# Designing a minibinder against MntR

The target is the bacterial transcriptional regulator MntR: MNLSKSFEDYLETIYLIKKLNGVVRVKNVAKDLDVSMPSVTGAVKKLAGIDLVIYEKYGLIKLTKKGEKLAKEVYKKHEALFVFLTKFLGVTKEVALKEACAIEHDISDSTLKKLKKFIARR

The starting binder has 67 residues: NASDFDLSTARGRREARFDALYLAGQAEKAGDEEAFRRIEREYAEIFPDEAREARERGMTFYEYMLS

The two are predicted to dock like this:
Amino acid sequence: MNLSKSFEDYLETIYLIKKLNGVVRVKNVAKDLDVSMPSVTGAVKKLAGIDLVIYEKYGLIKLTKKGEKLAKEVYKKHEALFVFLTKFLGVTKEVALKEACAIEHDISDSTLKKLKKFIARR
Amino acid sequence: NASDFDLSTARGRREARFDALYLAGQAEKAGDEEAFRRIEREYAEIFPDEAREARERGMTFYEYMLS
């Protein structure tokens, strides 16, 4: 499933806050991403519309099983691309953080799997 | 180093993980085993549950983060 960059950021952030605190609320996400609470609510409702999260009362956000799997995949994809760019291509840390994020949206899962194998052998 | 990040937030912990990946990757590329082990110990102290999981799988913390 391919998401826009901003929706991937919301999903990844929700996942990371869940790992840190166990509970995810709109206010936590808004603070972490430095965006308004209405912006978070709008994004969360769209993510709920495609079965990635469950938006509950009092601003509570839960990941579905599908949402958690996708969030973890997004998170790991950023890390793999970052390592490829910095360790093997010599891209600077700052540039690699930006470009790993940009490349993620256009790279296929099969290419990423091959890239991960390349990184692991070295 | 790890003290440069706000580990009480998800963003700060994410930044610390990318820093660990960068430093460990550069040490491994250079063949600097001492630096690699030092980086591994530093970030294992920050992420002790992940370090334990890595040991259980027979991996370095660096390999675990990329798995």

The site is mostly helical. It includes the target's L16, I17, L20 and D32, and a stretch from its Y75 to L97 that mixes hydrophobic and charged side chains. All structures and outcomes here are computational predictions, and none comes from an experiment.

Each round is compared with the baseline, the best design so far, and its substitutions are carried forward only if it improves on that design. Residues belong to the binder unless marked as the target's.

## The central helix and helix 4

F18 packs against target H78, E79, F82 and L97, while M65's backbone hydrogen-bonds to target K76. What happens to binding with F18V and M65Q? Predicted binding decreases sharply. No reliable complex emerges, perhaps because valine cannot fill the ring's space.

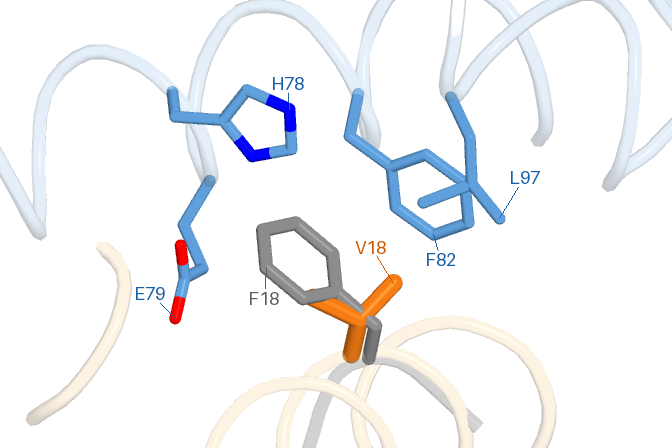
F18V beside target H78, E79, F82 and L97, with the old side chain gray, the new one orange and target residues blue. The close-ups each come from a single predicted structure, whose polar contacts are dashed; only those that persist from model to model count as bonds in the text.

R14 contacts target E12, L16 and H78, F18 sits against target F82, and D19 and E28 form salt bridges with target K93 and K87. Do R14K, F18L, D19T and E28Y leave binding intact? No, they are predicted to impair it severely. The model finds no convincing placement, and any of these disturbed contacts could be responsible.

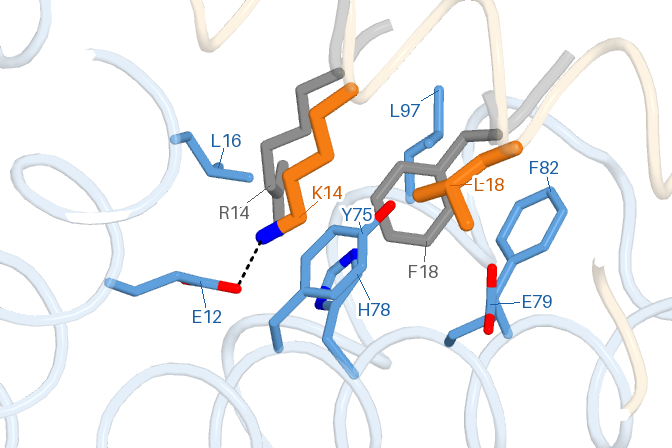
F18L and R14K with target E12, L16, H78 and F82.

Y62 grazes target V83 and K87, and M65 bonds to target K76. Is binding up, down or flat after Y62F and M65T? Up, by prediction, and this becomes the baseline. F62 packs against target V83 and T65 against target E79. Dropping the hydroxyl may let the ring settle against valine, though either substitution could explain the gain.

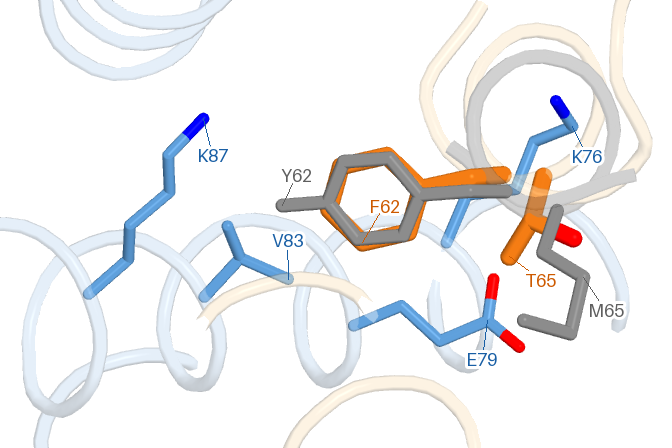
M65T and Y62F with target K76, E79, V83 and K87.

## Helix 1 and the loop before it

R17 hydrogen-bonds to target Y75 and pairs with target E79, S8 brushes target L20, and I39 and R52 make no lasting contact. Are S8T, R17K, I39V and R52E likely to make the binder stickier? Yes, it is predicted to be stickier, and all four join the baseline. K17 keeps the salt bridge without the hydrogen bond, and F62 gains contact with target K87. The contacts offer no clear cause.

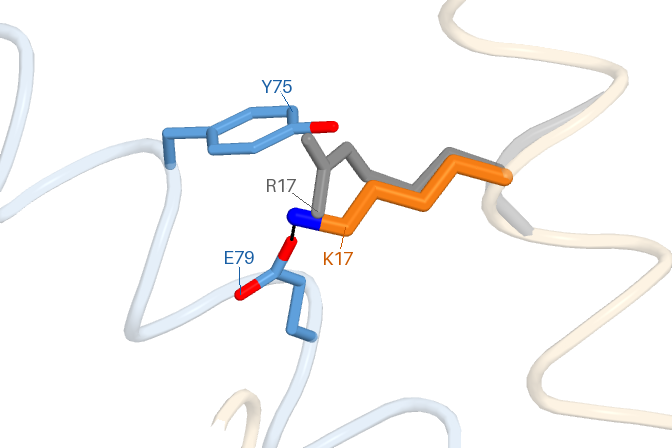
R17K with target Y75 and E79.

F5 has no stable target contact, and T9 skims target L20 and D32. Does the F5M, T9S variant show enhanced affinity? No, predicted affinity is diminished. Contacts at both positions are unchanged, although F18 loses a contact with target Y75. The effect may be indirect.

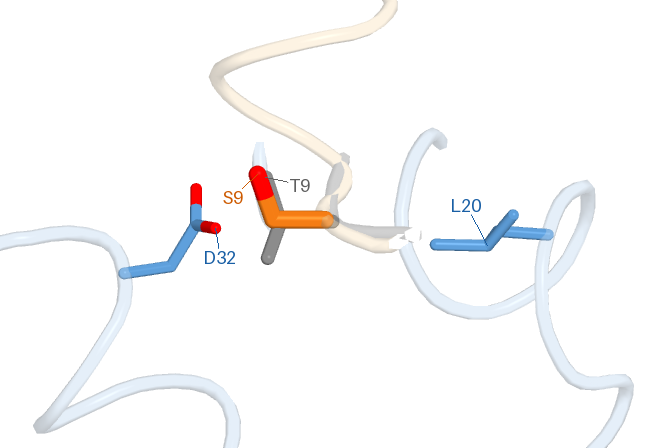
T9S with target L20 and D32.

## Around target V83 and K87

L21 packs against target E79, F82 and V83, L66 also covers that valine, and E28 pairs with target K87. What follows from L21I, E28M and L66E? Modelled binding falls steeply. E66 takes over the salt bridge, but positions 21, 62 and 66 all lose their packing on target V83. A new charge pair probably cannot repay uncovering this hydrophobic spot.

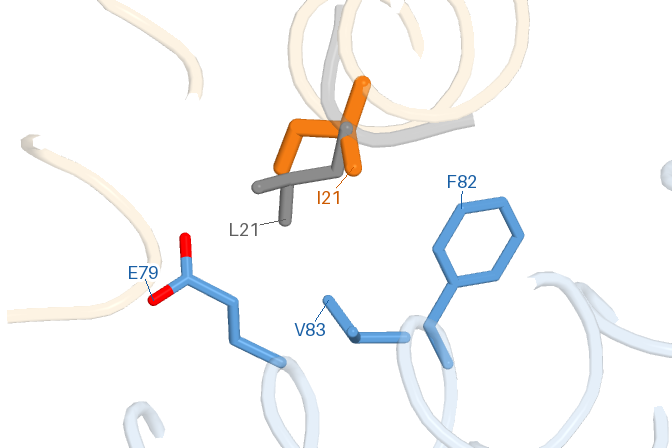
L21I with target E79, F82 and V83.

A10 rests against target L16 and I17, with its backbone bonded to target D32, and E28 pairs with target K87. Does binding survive A10M and E28K? It is predicted to suffer badly. M10 additionally reaches target L20, but the salt bridge at 28 disappears. Lysine facing lysine is a plausible penalty, though methionine may contribute.

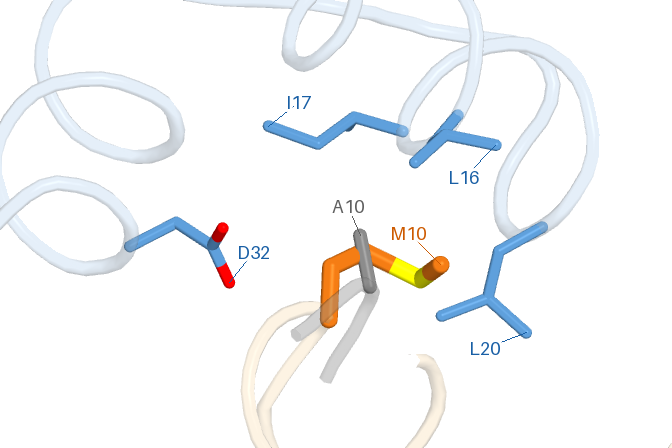
A10M with target L16, I17, L20 and D32.

## The aromatic contacts and their flanks

L7 grazes target L20, F18 lies among target Y75, H78 and F82, and D19 and E50 pair with target K93 and K19. Which way does binding move after L7V, F18W, D19E and E50D? Far down, in the prediction. Both salt bridges survive, but W18 misses target Y75, and R14 loses its bonds to target E12 and H78. The larger ring may displace its neighbour.

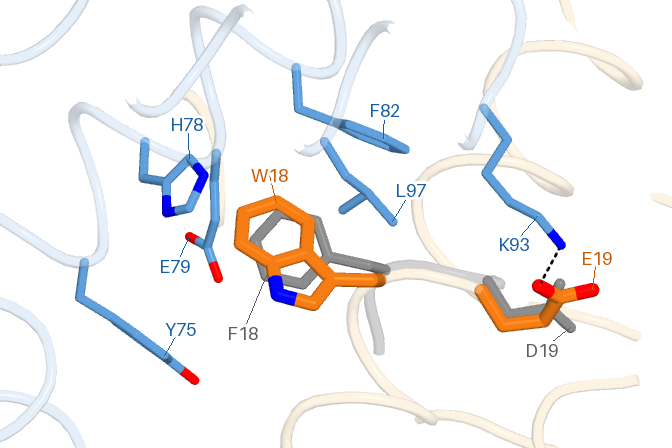
F18W and D19E with target Y75, H78, F82 and K93.

R13 packs against target L20, while L7, K29 and S67 lightly touch target L20, K87 and K116, respectively. Should L7M, R13G, K29R and S67Y make the binder stickier? No, it is expected to be less sticky. R29 gains a hydrogen bond to target K87's backbone, but G13 gives up its packing, and the bonds from R14 to target H78 and Q26 to target T86 vanish. Glycine may also loosen the helix.

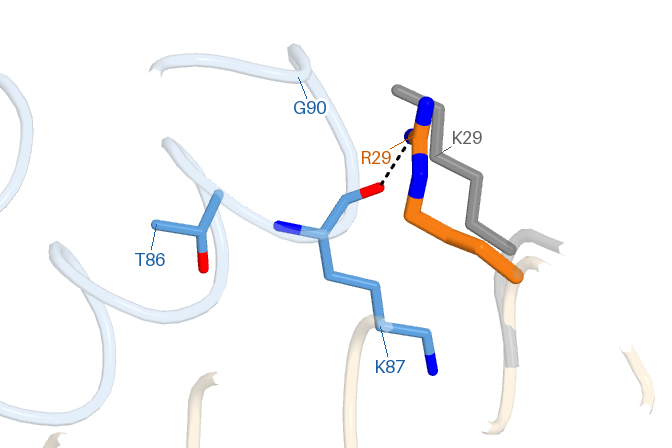
K29R with target T86, K87 and G90.

F18 and Y22 share target F82, Y22 also meets target T86 and K93, and T8 brushes target L20. Do T8F, F18I and Y22D enhance affinity? No, computed affinity is greatly diminished. No dependable pose is found, plausibly because both rings against target F82 are gone.

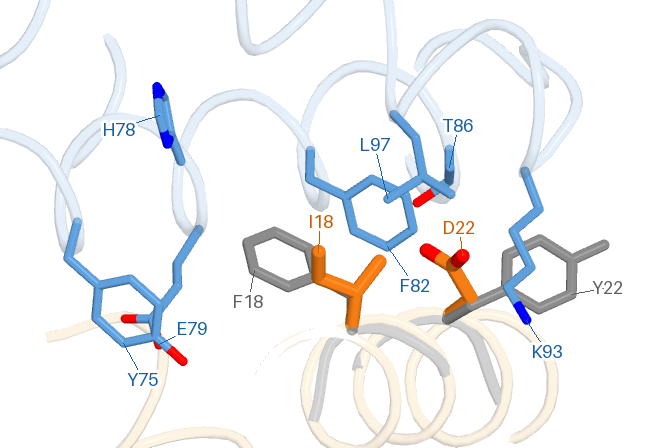
F18I and Y22D, laid onto the baseline's pose, with target H78, F82, T86 and K93.

## Around target L16, L20 and D32

A10 touches target L16, I17 and D32. K17 and T65 both meet target E79, and E50 pairs with target K19. What do A10L, K17H, E50Q and T65K do to binding? Predicted binding decreases greatly. H17 and K65 both engage target E79, but Q50 loses its salt bridge, L10 keeps only target I17, and positions 10 and 11 lose their backbone bonds to target D32. Leucine may pry this end away.

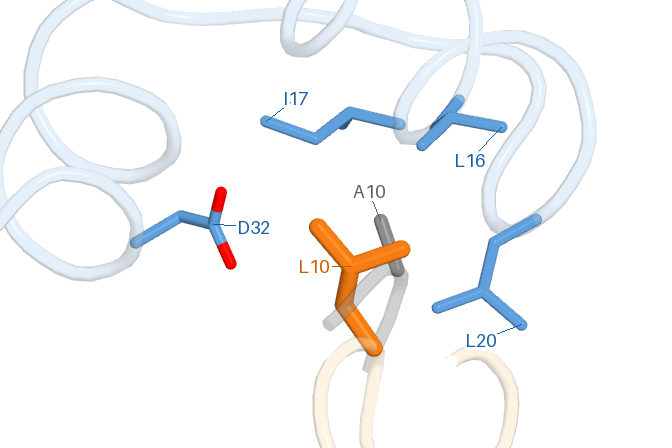
A10L with target L16, I17, L20 and D32.

L7 and T9 skim target L20, and G25 just reaches target K87. Do L7Y, T9V and G25K preserve binding? No, the model predicts a severe loss and gives no trustworthy complex. Lysine at 25 might crowd or repel target K87, but that is conjecture.

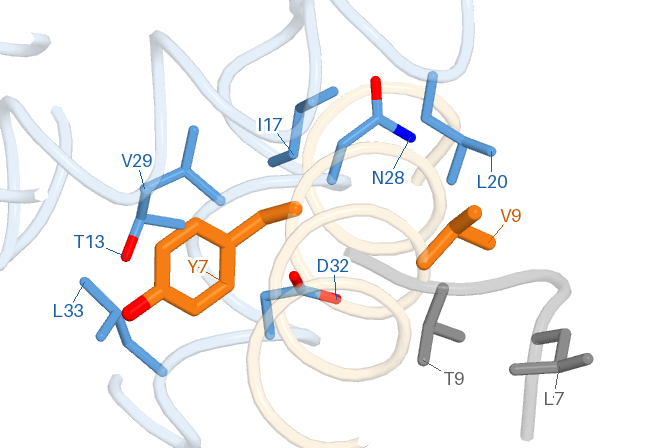
L7Y and T9V, laid onto the baseline's pose, with target I17, L20 and D32.

F5 lacks a steady partner, A10 sits against target L16 and I17, and F18 packs against target F82 and its neighbours. Does binding rise, fall or hold after F5Y, A10Y and F18R? It falls a long way in the model. Y10 adds contacts, including a hydrogen bond to target N21, and R18 pairs with target E79. Placing a charge beside target F82 and L97 may cost more than these additions return.

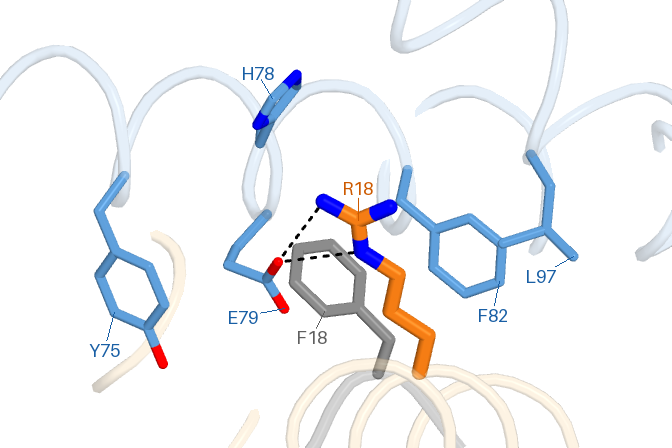
F18R with target H78, E79, F82 and L97.

R11 packs against and hydrogen-bonds to target D32, T65 contacts target K76 and E79, and S67 grazes target K116. Are R11K, T65W and S67Y likely to tighten binding? No, predicted binding is much weaker. K11 keeps only its own backbone's bond to target D32, and W65 loses the packing on target E79. The bulky rings may fit poorly at the binder's tail.

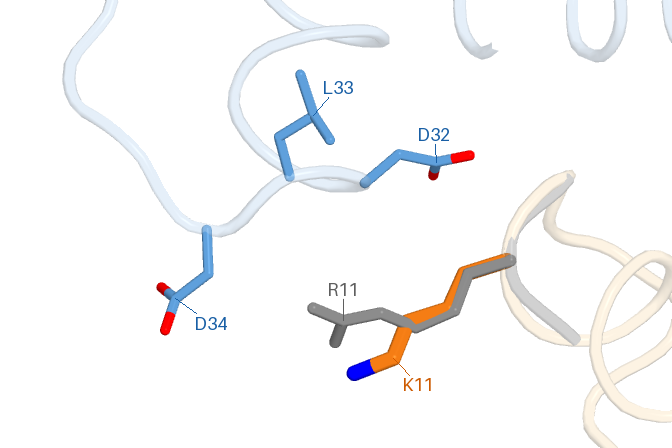
R11K with target D32, L33 and D34.

The baseline's R11 holds target D32, whereas A20 and E63 have no lasting target contact. Does the R11K, A20F, E63D variant have higher affinity? Yes, predicted affinity is enhanced, and this becomes the baseline. K11 again keeps just the backbone bond, and K29 now packs against target K87. F20 and D63 stay off the target, so the gain is largely unexplained. It does suggest that R11K alone did not cause the previous round's drop.

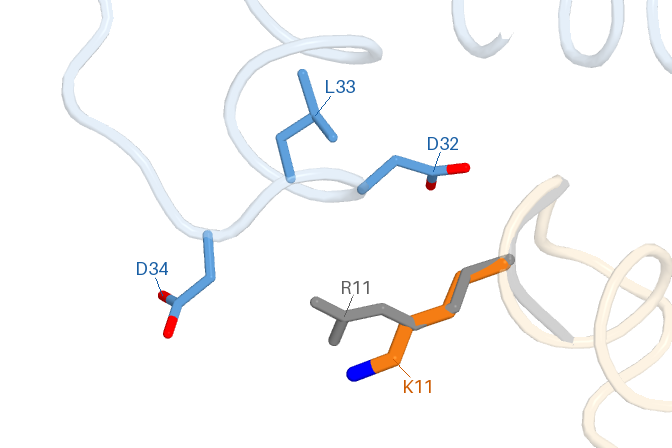
R11K beside target D32, L33 and D34.

## Helix 2 and the middle of the interface

E33 and A44 sit in helix 2 without steady target contacts. What happens with E33R and A44S? Computed binding decreases. Neither new residue engages the target, but K29 loses its packing on target K87. Any effect is probably transmitted through the binder's fold.

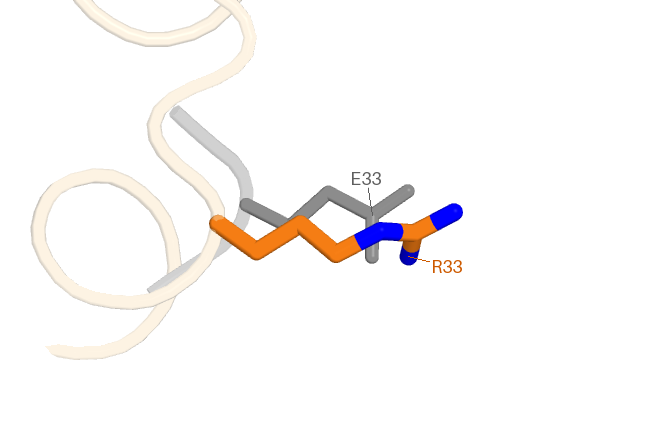
E33R, with no target residue close enough to draw.

K17 pairs with target E79, Y22 packs against target F82, T86 and K93, E50 brushes target K19, and T65's backbone bonds to target K76. Do K17R, Y22F, E50D and T65M leave binding intact? No, they are predicted to weaken it greatly. R17 regains contact with target Y75 and F22 keeps its packing, but D50 loses touch and M65 lacks the backbone bond. Positions 17 and 65 both revert to their starting residues, so the drop may partly undo earlier gains.

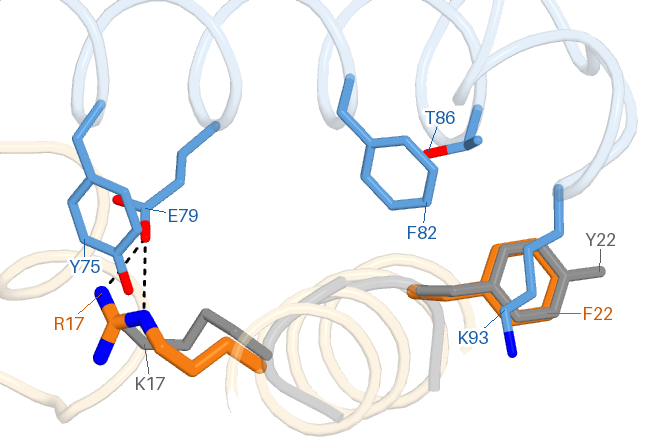
Y22F and K17R with target Y75, E79, F82, T86 and K93.

## What MntR wants from a binder

The best design comes from the R11K, A20F, E63D round and is predicted to bind far better than the start: NASDFDLTTAKGRREAKFDFLYLAGQAEKAGDEEAFRRVEREYAEIFPDEAEEARERGMTFFDYTLS

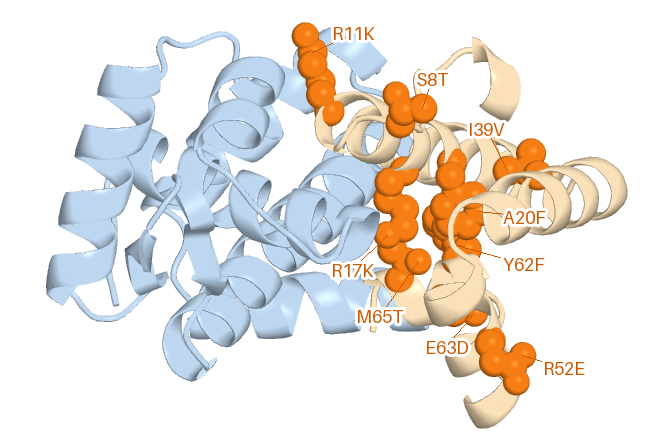
The final complex, with the target pale blue, the binder pale orange and side chains that differ from the start as orange spheres.

The predictions favor a hydrophobic centre, with F18, L21 and Y22 against target F82, and L21, F62 and L66 covering target V83. Every variant replacing F18 fares far worse, whether with a smaller, larger or charged residue, although each carries other substitutions too.

Around that centre they favor complementary charges: R14 for target E12, K17 for target E79, D19 for target K93 and E28 for target K87. They also favor a small alanine at 10 and threonine at 65, with backbone bonds from positions 10 and 11 to target D32 and from 65 to target K76.

Since substitutions always come in groups, the warnings are inferences. The predictions argue against bulk at 10 or 65, uncovering target V83, placing a positive charge at 28, and assuming that an added contact means a better design.